The target is GTP cyclohydrolase 1 feedback regulatory protein.

Target sequence: MPYILVKGNLAPFVDNPFWKVSVSGLKSEDITQLERFSCEISNQVTVQYYKHPCVILTALEVLGYQVVASTTAGQNEFLWTMRKEFPEPEPDDGKLV

Starting nanobody binder, numbered sequentially along the chain: QVQLVESGGGLVQAGGSLRLSCAASGLTGTIYMMGWFRQAPGKEREFVAAIDIDGDADYADSVKGRFTISRDNSKNTQYLQMNSLKPEDTAVYYCAAGLVDSSGSGSSKDYWGQGTQVTVSS

Structure prediction before any mutation:
């Protein structure tokens, strides 16, 4: 629910010459907040950015996400799990009769 | 088919300048990333510079302040201005482009040029 998955490469190579970051699970309002980066929506659930992972991770932290895990997904590919805390709403008992 | 053609390579003395060009043709979508790699004899191909569709550029530390990448989106062409050249800049320079296909696959595909030789003598 509040988790997103960020996948990207840290260095360009001949078989992956540019920085590409894929982010899965972003809400529409967060996608809008990041539209200043050139991006492509692959399948309604994954957004692709042509930026260094540090740029995208930093922008997501400004939006309130925090990295809670990281792992390698290959020799030049890394996965970050990020979580955004939401304020817990109080029960609205005052509106019930 | 998509083709990238480099030009502007050659022989130059140390401290000199060269301007490389890379023209893209046969496009079936939008070029989001353009860039240059180089390969010196006996070394692996390494990143030199890249520029995105918004004009934001990034450089390898070894060329910062000496090289400038630019692009002309109307011509699908990128340029690498190389100043203050050093013998260690001697390499084959390869143009690369990241294309997003408009056909609806949603994925990018990377393309490479054939390379142009740059030789810097002392």
């Amino acid at each position: 629910m509040p988790y997103i998955l960020v996948k990207g490469n840290l260095a360009p190579f001949v078989d992956n010459p540019f920085w590409k970051v894929s982010v899965s699970g972003l809400k529409s309002e967060d996608i809008t907040q990041l539209e200043r980066f050139s991006c492509e929506i692959s399948n309604q659930v994954t957004v692709q950015y042509y930026k260094h992972p540090c740029v995208i991770l930093t922008a997501l932290e400004v939006l309130g996400y925090q990295v809670v895990a990281s792992t390698t997904a290959g020799q030049n590919e890394f996965l970050w799990t990020m979580r955004k805390e939401f304020p817990e709403p109080e029960p609205d008992d005052g509106k019930l009769v | 088919q998509v083709q990238l053609v480099e030009s502007g390579g050659g022989l130059v003395q140390a401290g000199g300048s060269l301007r490389l060009s890379c023209a893209a043709s046969g496009l079936t979508g939008t070029i989001y990333m353009m860039g240059w790699f180089r390969q010196a004899p006996g070394k692996e191909r390494e990143f030199v510079a890249a520029i995105d569709i918004d004009g934001d550029a990034d450089y390898a530390d070894s060329v910062k302040g000496r090289f400038t990448i630019s692009r002309d989106n109307s011509k699908n062409t990128q340029y690498l201005q190389m100043n203050s050249l050093k013998p260690e800049d001697t390499a084959v320079y390869y143009c690369a482009a990241g294309l997003v296909d408009s056909s609806g696959s949603g994925s990018s595909k990377d393309y490479w040029g054939q390379g142009t030789q740059v030789t810097v003598s002392s």

All structures and binding effects here are computed, and only experiments could confirm them.

## Step 1: Asp56→Glu

Binder Asp56, in CDR2, forms a salt bridge with target Lys51. Does Asp56→Glu strengthen binding?

Prediction: No, binding stays about the same, so the starting sequence remains the working design. Glu56 only grazes Lys51, and binder Ser108 loses its hydrogen bond to target Lys20, suggesting that neither link is essential.

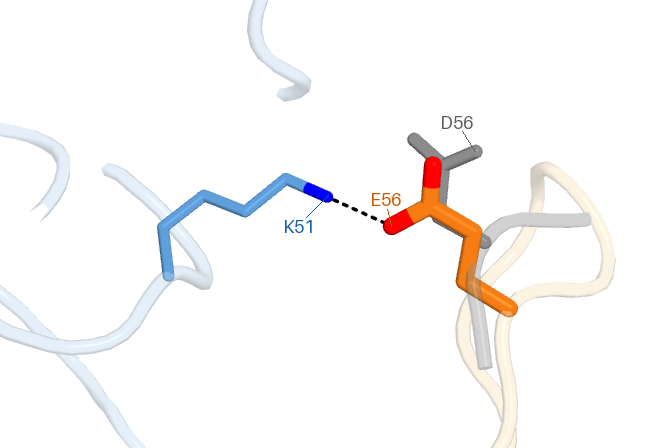
Asp56→Glu and target Lys51, with the old side chain gray, the new one orange and the target residue blue. Throughout, dashed lines are the polar contacts of just the one model drawn; a bond that most other predictions lack is treated as absent in the text.

## Step 2: Asp52→Glu

Binder Asp52, in CDR2, also pairs with target Lys51. What is your call on Asp52→Glu: keep, cut or indifferent?

Prediction: Indifferent; binding is flat, and the swap is not adopted. Glutamate preserves the charge, but its placement is too uncertain to tell whether the salt bridge survives.

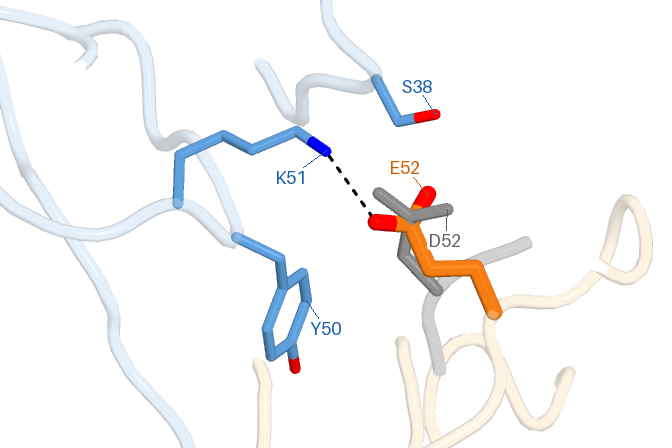
Asp52→Glu with target Ser38, Tyr50 and Lys51.

## Step 3: Gly35→Lys + Ser108→Ala

Binder Gly35, in CDR1, brushes target Phe18, while CDR3 Ser108 hydrogen-bonds to target Lys20. How would you characterise binding after Gly35→Lys + Ser108→Ala?

Prediction: Binding is impaired, and both swaps are dropped. Neither residue can be placed reliably. A long, charged lysine may fit poorly beside Phe18, though its effect is not isolated.

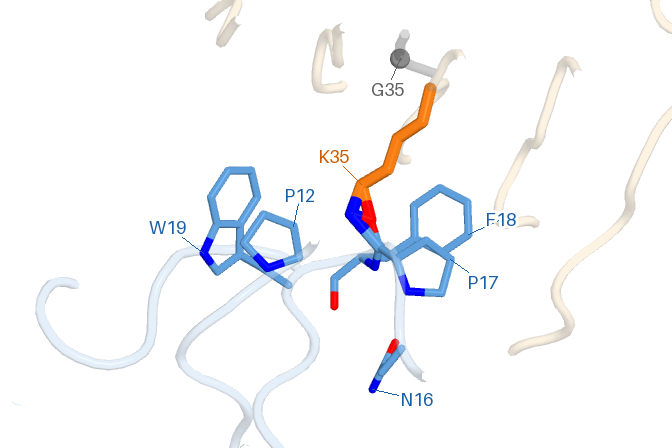
Gly35→Lys with target Pro12, Asn16, Pro17, Phe18 and Trp19.

## Step 4: Ser108→Gly

Ser108→Gly removes the binder hydroxyl that bonds to target Lys20. Does it weaken binding?

Prediction: No, binding looks unaffected, and the working design stands. The new geometry is uncertain, but glycine has no side chain to offer, so serine's hydrogen bond probably contributes little.

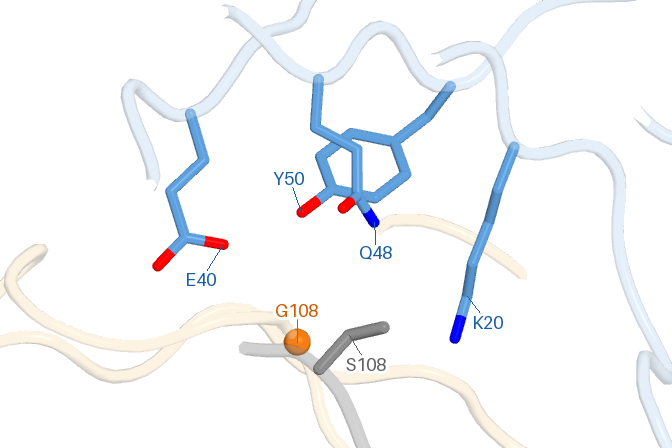
Ser108→Gly with target Lys20, Glu40, Gln48 and Tyr50.

## Step 5: Ser107→Tyr

Binder Ser107, in CDR3, makes no lasting contact with the target. If Ser107→Tyr were the only difference from the working design, would binding remain the same?

Prediction: Yes, it would stay about level, so serine remains. Tyr107 makes a backbone hydrogen bond to target Glu40, which apparently brings little net benefit.

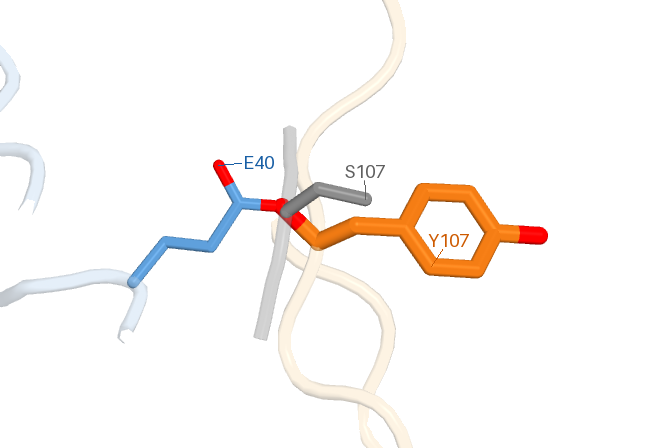
Ser107→Tyr with target Glu40, the old binder overlaid on the new pose.

## Step 6: Ser107→Thr + Ser108→Ile

Of these two binder serines, only Ser108 steadily engages the target, at Lys20. Does Ser107→Thr + Ser108→Ile strengthen binding?

Prediction: No, binding hardly changes, and neither swap is kept. Thr107 finds no steady partner. Ile108 rests against target Lys20, Gln48 and Tyr50, and binder Asp110 gains contact with target Phe18. The added packing may simply offset the loss of a polar partner for Lys20.

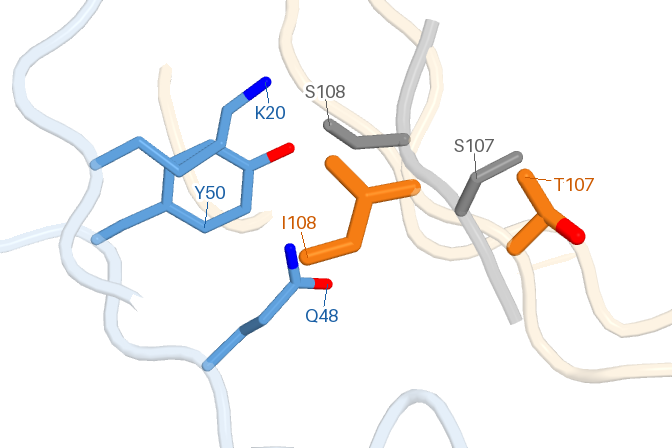
Ser107→Thr + Ser108→Ile with target Lys20, Gln48 and Tyr50.

## Step 7: Gly98→Leu

Binder Gly98, in CDR3, makes only glancing contact with target Phe18. What is your call on Gly98→Leu: keep, cut or indifferent?

Prediction: Keep; binding improves, and Leu98 joins the working design. It packs against target Phe18, Lys20 and Tyr50, probably filling a largely hydrophobic space that glycine leaves empty. Binder Tyr32 gains packing and a hydrogen bond with target Glu40, and binder Phe37 reaches target Phe13, although binder Ser108 loses its bond to Lys20.

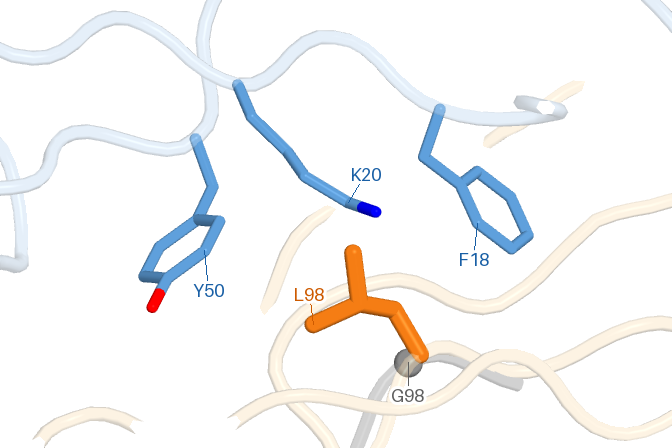
Gly98→Leu with target Phe18, Lys20 and Tyr50.

## Step 8: Met34→Phe + Ala96→Glu

Binder Met34, in CDR1, skims target Phe18, and CDR3 Ala96 sits against the same residue. How would you characterise the outcome of Met34→Phe + Ala96→Glu?

Prediction: Binding is impaired, so the pair is discarded. The modelled arrangement is unreliable. Burying a negative charge beside Phe18 could be costly, but the bulkier residue at 34 could also be responsible.

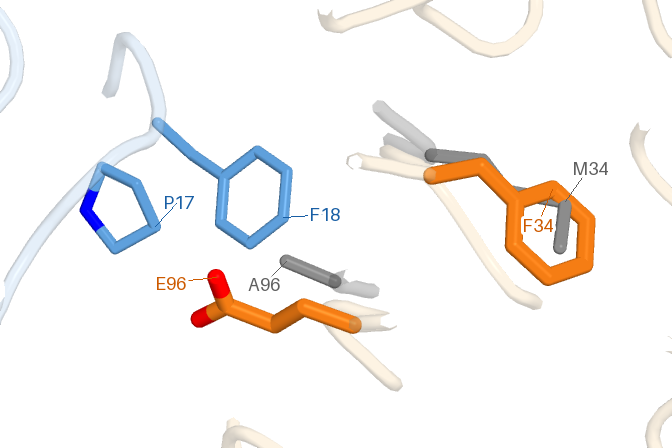
Met34→Phe + Ala96→Glu with target Pro17 and Phe18.

## Step 9: Asp54→Ile + Val100→Tyr

Binder Asp54, in CDR2, hydrogen-bonds to target Ser38 and forms a salt bridge with target Lys51. CDR3 Val100 lies against target Glu40 and Tyr50. Does Asp54→Ile + Val100→Tyr weaken binding?

Prediction: No, binding looks unaffected, and the working design is unchanged. Ile54 scarcely reaches target Arg36 and Ser38, and Tyr100 retains only Glu40. Binder Tyr32 leaves Ser38, but binder Asp52 now meets it and binder Ser108 regains its bond to target Lys20, perhaps compensating for the losses.

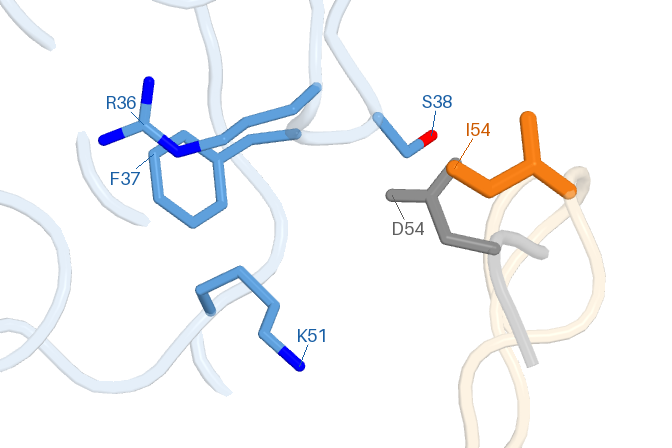
Asp54→Ile with target Arg36, Phe37, Ser38 and Lys51.

## Step 10: Tyr32→Arg + Asp110→Leu

Binder Tyr32, in CDR1, contacts target Ser38, Glu40 and Tyr50, hydrogen-bonding to Glu40. CDR3 Asp110 touches target Pro17 and forms a salt bridge with target Lys20. With only Tyr32→Arg + Asp110→Leu changed, would binding remain the same?

Prediction: No, it would decrease, and both swaps are dropped. Arg32 forms a salt bridge with Glu40 and keeps Tyr50 but loses Ser38. Leu110 meets target Pro17 and Phe18 but cannot pair with Lys20, which also loses contact with binder Leu98 while regaining its bond to binder Ser108. The losses seem to outweigh the gains, and either swap could be the cause.

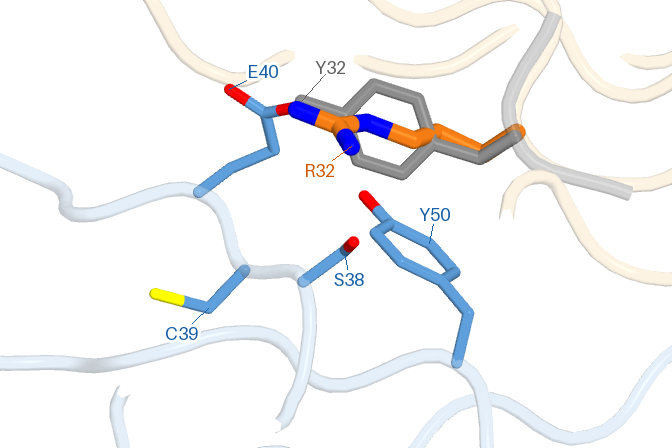
Tyr32→Arg with target Ser38, Cys39, Glu40 and Tyr50.

## Step 11: Asp58→His

Binder Asp58, in CDR2, lies against target Trp19. Does Asp58→His strengthen binding?

Prediction: Yes, binding strengthens, and His58 enters the working design. It keeps the Trp19 contact, and binder Met33 now reaches that tryptophan too. A largely neutral side chain probably suits the aromatic surface better than a carboxylate, which is costly to shield from water.

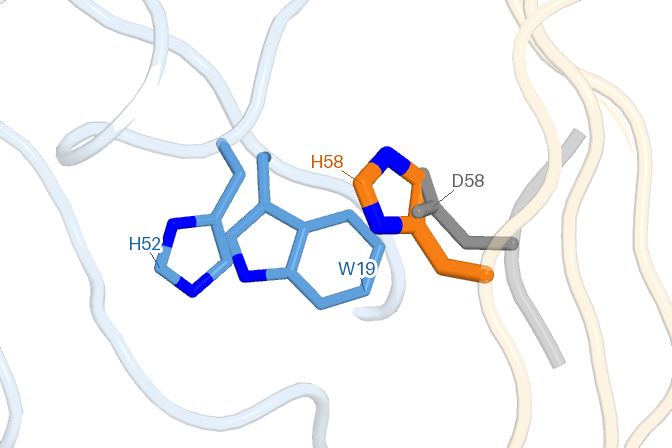
Asp58→His with target Trp19 and His52.

## Step 12: His58→Gln

Binder His58 now rests on target Trp19. What is your call on His58→Gln: keep, cut or indifferent?

Prediction: Indifferent; binding is flat, and histidine stays. Gln58 also contacts Trp19, suggesting that the earlier gain owes more to removing the negative charge than to adding a ring.

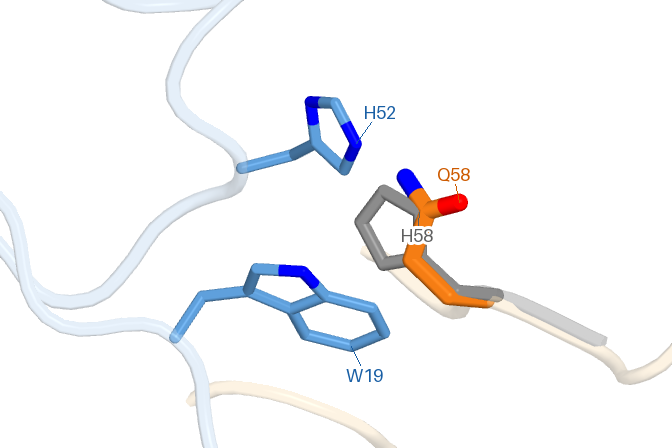
His58→Gln with target Trp19 and His52.

## Step 13: Ala96→Tyr + Leu98→Phe

Binder Ala96 and Leu98 both touch target Phe18, and Leu98 also meets target Lys20 and Tyr50. How would you characterise binding after Ala96→Tyr + Leu98→Phe?

Prediction: Binding is severely impaired, and the pair is rejected. No dependable structure emerges. Two added rings may overcrowd the space around Phe18, but their separate effects are unknown.

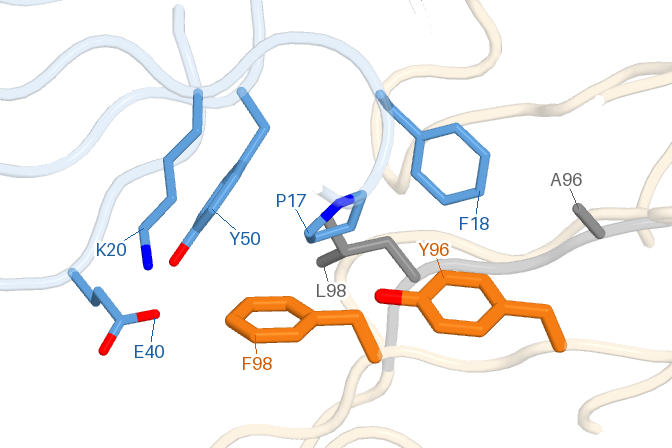
Ala96→Tyr + Leu98→Phe with target Pro17, Phe18, Lys20, Glu40 and Tyr50.

## Step 14: Asp56→Leu

Binder Asp56 still forms its salt bridge with target Lys51. Does Asp56→Leu weaken binding?

Prediction: No, binding looks unaffected, and aspartate is retained. Leu56 settles against target Val55, while binder His58 gains contact with target His52. As with glutamate here, the bridge seems dispensable, perhaps because other CDR2 aspartates lie near Lys51.

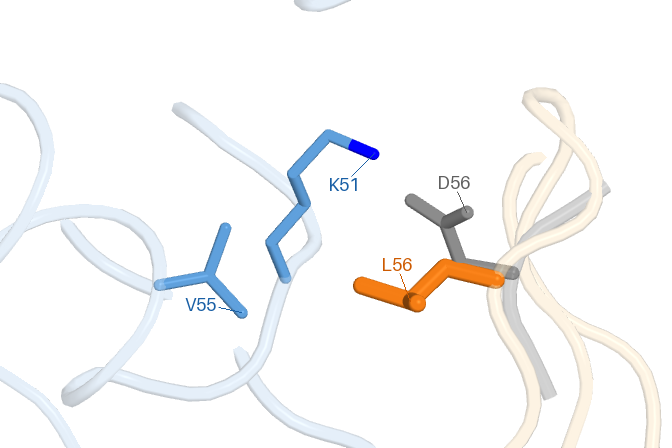
Asp56→Leu with target Lys51 and Val55.

## Step 15: His58→Tyr

Binder His58 contacts target Trp19. If His58→Tyr were the only change to the working design, would binding remain the same?

Prediction: Yes, it would be much the same, so histidine remains. Tyr58 spans target Trp19 and His52 without a clear benefit, consistent with this position accepting various neutral side chains.

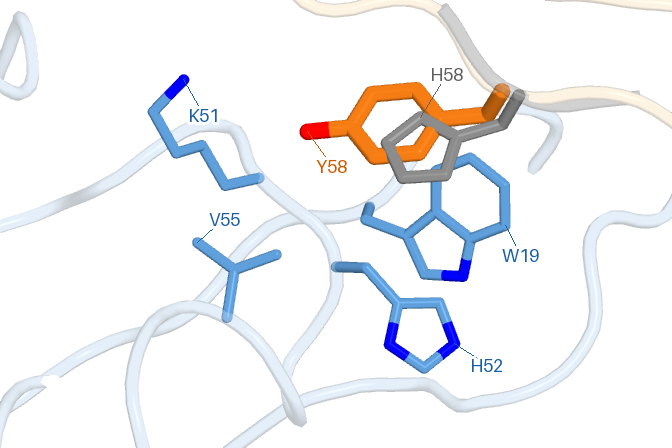
His58→Tyr with target Trp19, Lys51, His52 and Val55.

## Step 16: Asp52→Gln + Asp56→Trp

Binder Asp52 and Asp56 each form a salt bridge with target Lys51. Does Asp52→Gln + Asp56→Trp strengthen binding?

Prediction: No, binding gets much weaker, and neither swap is kept. Gln52 hydrogen-bonds to Lys51, and Trp56 lies against target Trp19 and His52. Binder Tyr32 loses target Glu40, and binder Phe37 loses target Pro12. Since leucine is tolerated at 56, plausible causes are losing the charge at 52, losing both charges together, or tryptophan's bulk shifting the interface.

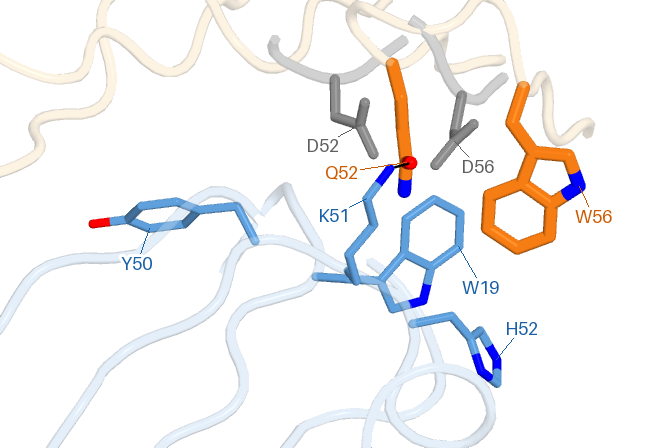
Asp52→Gln + Asp56→Trp with target Trp19, Tyr50, Lys51 and His52.

## Step 17: Met33→Gln

Binder Met33, in CDR1, nestles among target Phe18, Trp19 and Tyr50. What is your call on Met33→Gln: keep, cut or indifferent?

Prediction: Indifferent; binding is flat, and the swap is not adopted. Gln33 keeps the Phe18 contact and hydrogen-bonds to the backbone of Trp19 and Tyr50. These bonds may just balance the cost of burying an amide and of losses elsewhere, including binder Ala50's contact with Phe18.

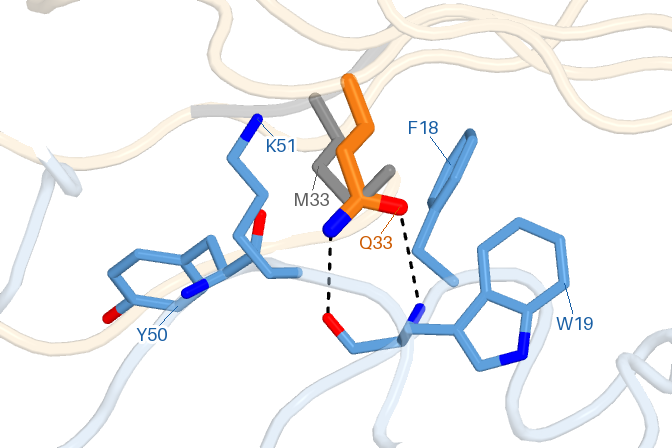
Met33→Gln with target Phe18, Trp19, Tyr50 and Lys51.

## Step 18: Met33→Phe + Ser108→Asp

Binder Met33 contacts target Phe18, Trp19 and Tyr50, while binder Ser108 now only grazes target Lys20. How would you characterise the outcome of Met33→Phe + Ser108→Asp?

Prediction: Binding is improved, and both swaps join the working design. Phe33 keeps the same aromatic partners. Asp108 packs against Lys20 and Tyr50, forming a salt bridge with the first and a hydrogen bond with the second. Ring packing, charge pairing or both may explain the gain, which comes despite binder Tyr32 losing target Glu40 and binder Asp54 losing its bond to the backbone of target Ser38.

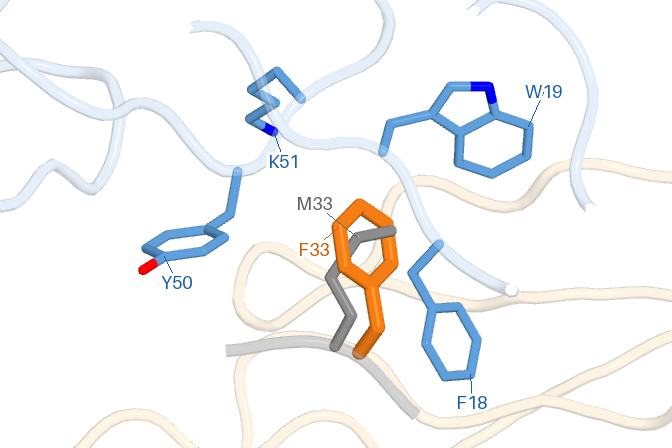
Met33→Phe with target Phe18, Trp19, Tyr50 and Lys51.

## What the predictions favor

The best design carries Met33→Phe + Asp58→His + Gly98→Leu + Ser108→Asp. It is predicted to bind far better than the start, with moderate confidence in its modelled interface.

Final sequence: QVQLVESGGGLVQAGGSLRLSCAASGLTGTIYFMGWFRQAPGKEREFVAAIDIDGDAHYADSVKGRFTISRDNSKNTQYLQMNSLKPEDTAVYYCAALLVDSSGSGSDKDYWGQGTQVTVSS

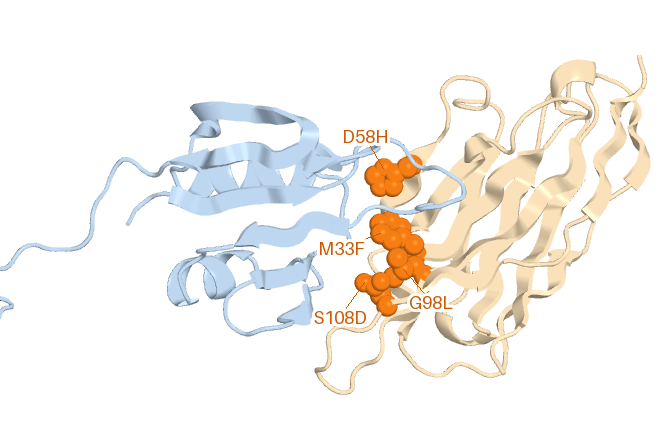
The final complex, with the target pale blue, the binder pale orange and the side chains that differ from the start as orange spheres.

The predictions favor snug packing around target Phe18, Trp19 and Tyr50. Leucine at binder position 98 and a neutral residue at 58 have the clearest support. Phenylalanine at 33 and aspartate at 108, which pairs with target Lys20, help when introduced together. Binder framework residues Phe37, Arg45, Phe47 and Trp112 cover the target loop from Pro12 to Trp19, though no swap tests them.

Target Lys51 appears to favor acidic partners at binder positions 52, 54 and 56, although designs lacking the charge at either 54 or 56 hold level.

The warnings all come from paired swaps, so they are tentative. The predictions disfavor charged or bulky additions near target Phe18, at binder positions 34, 35 and 96, and especially rings at both 96 and 98. They also disfavor replacing binder Tyr32 and Asp110 with arginine and leucine, or trading the acids at 52 and 56 for glutamine and tryptophan.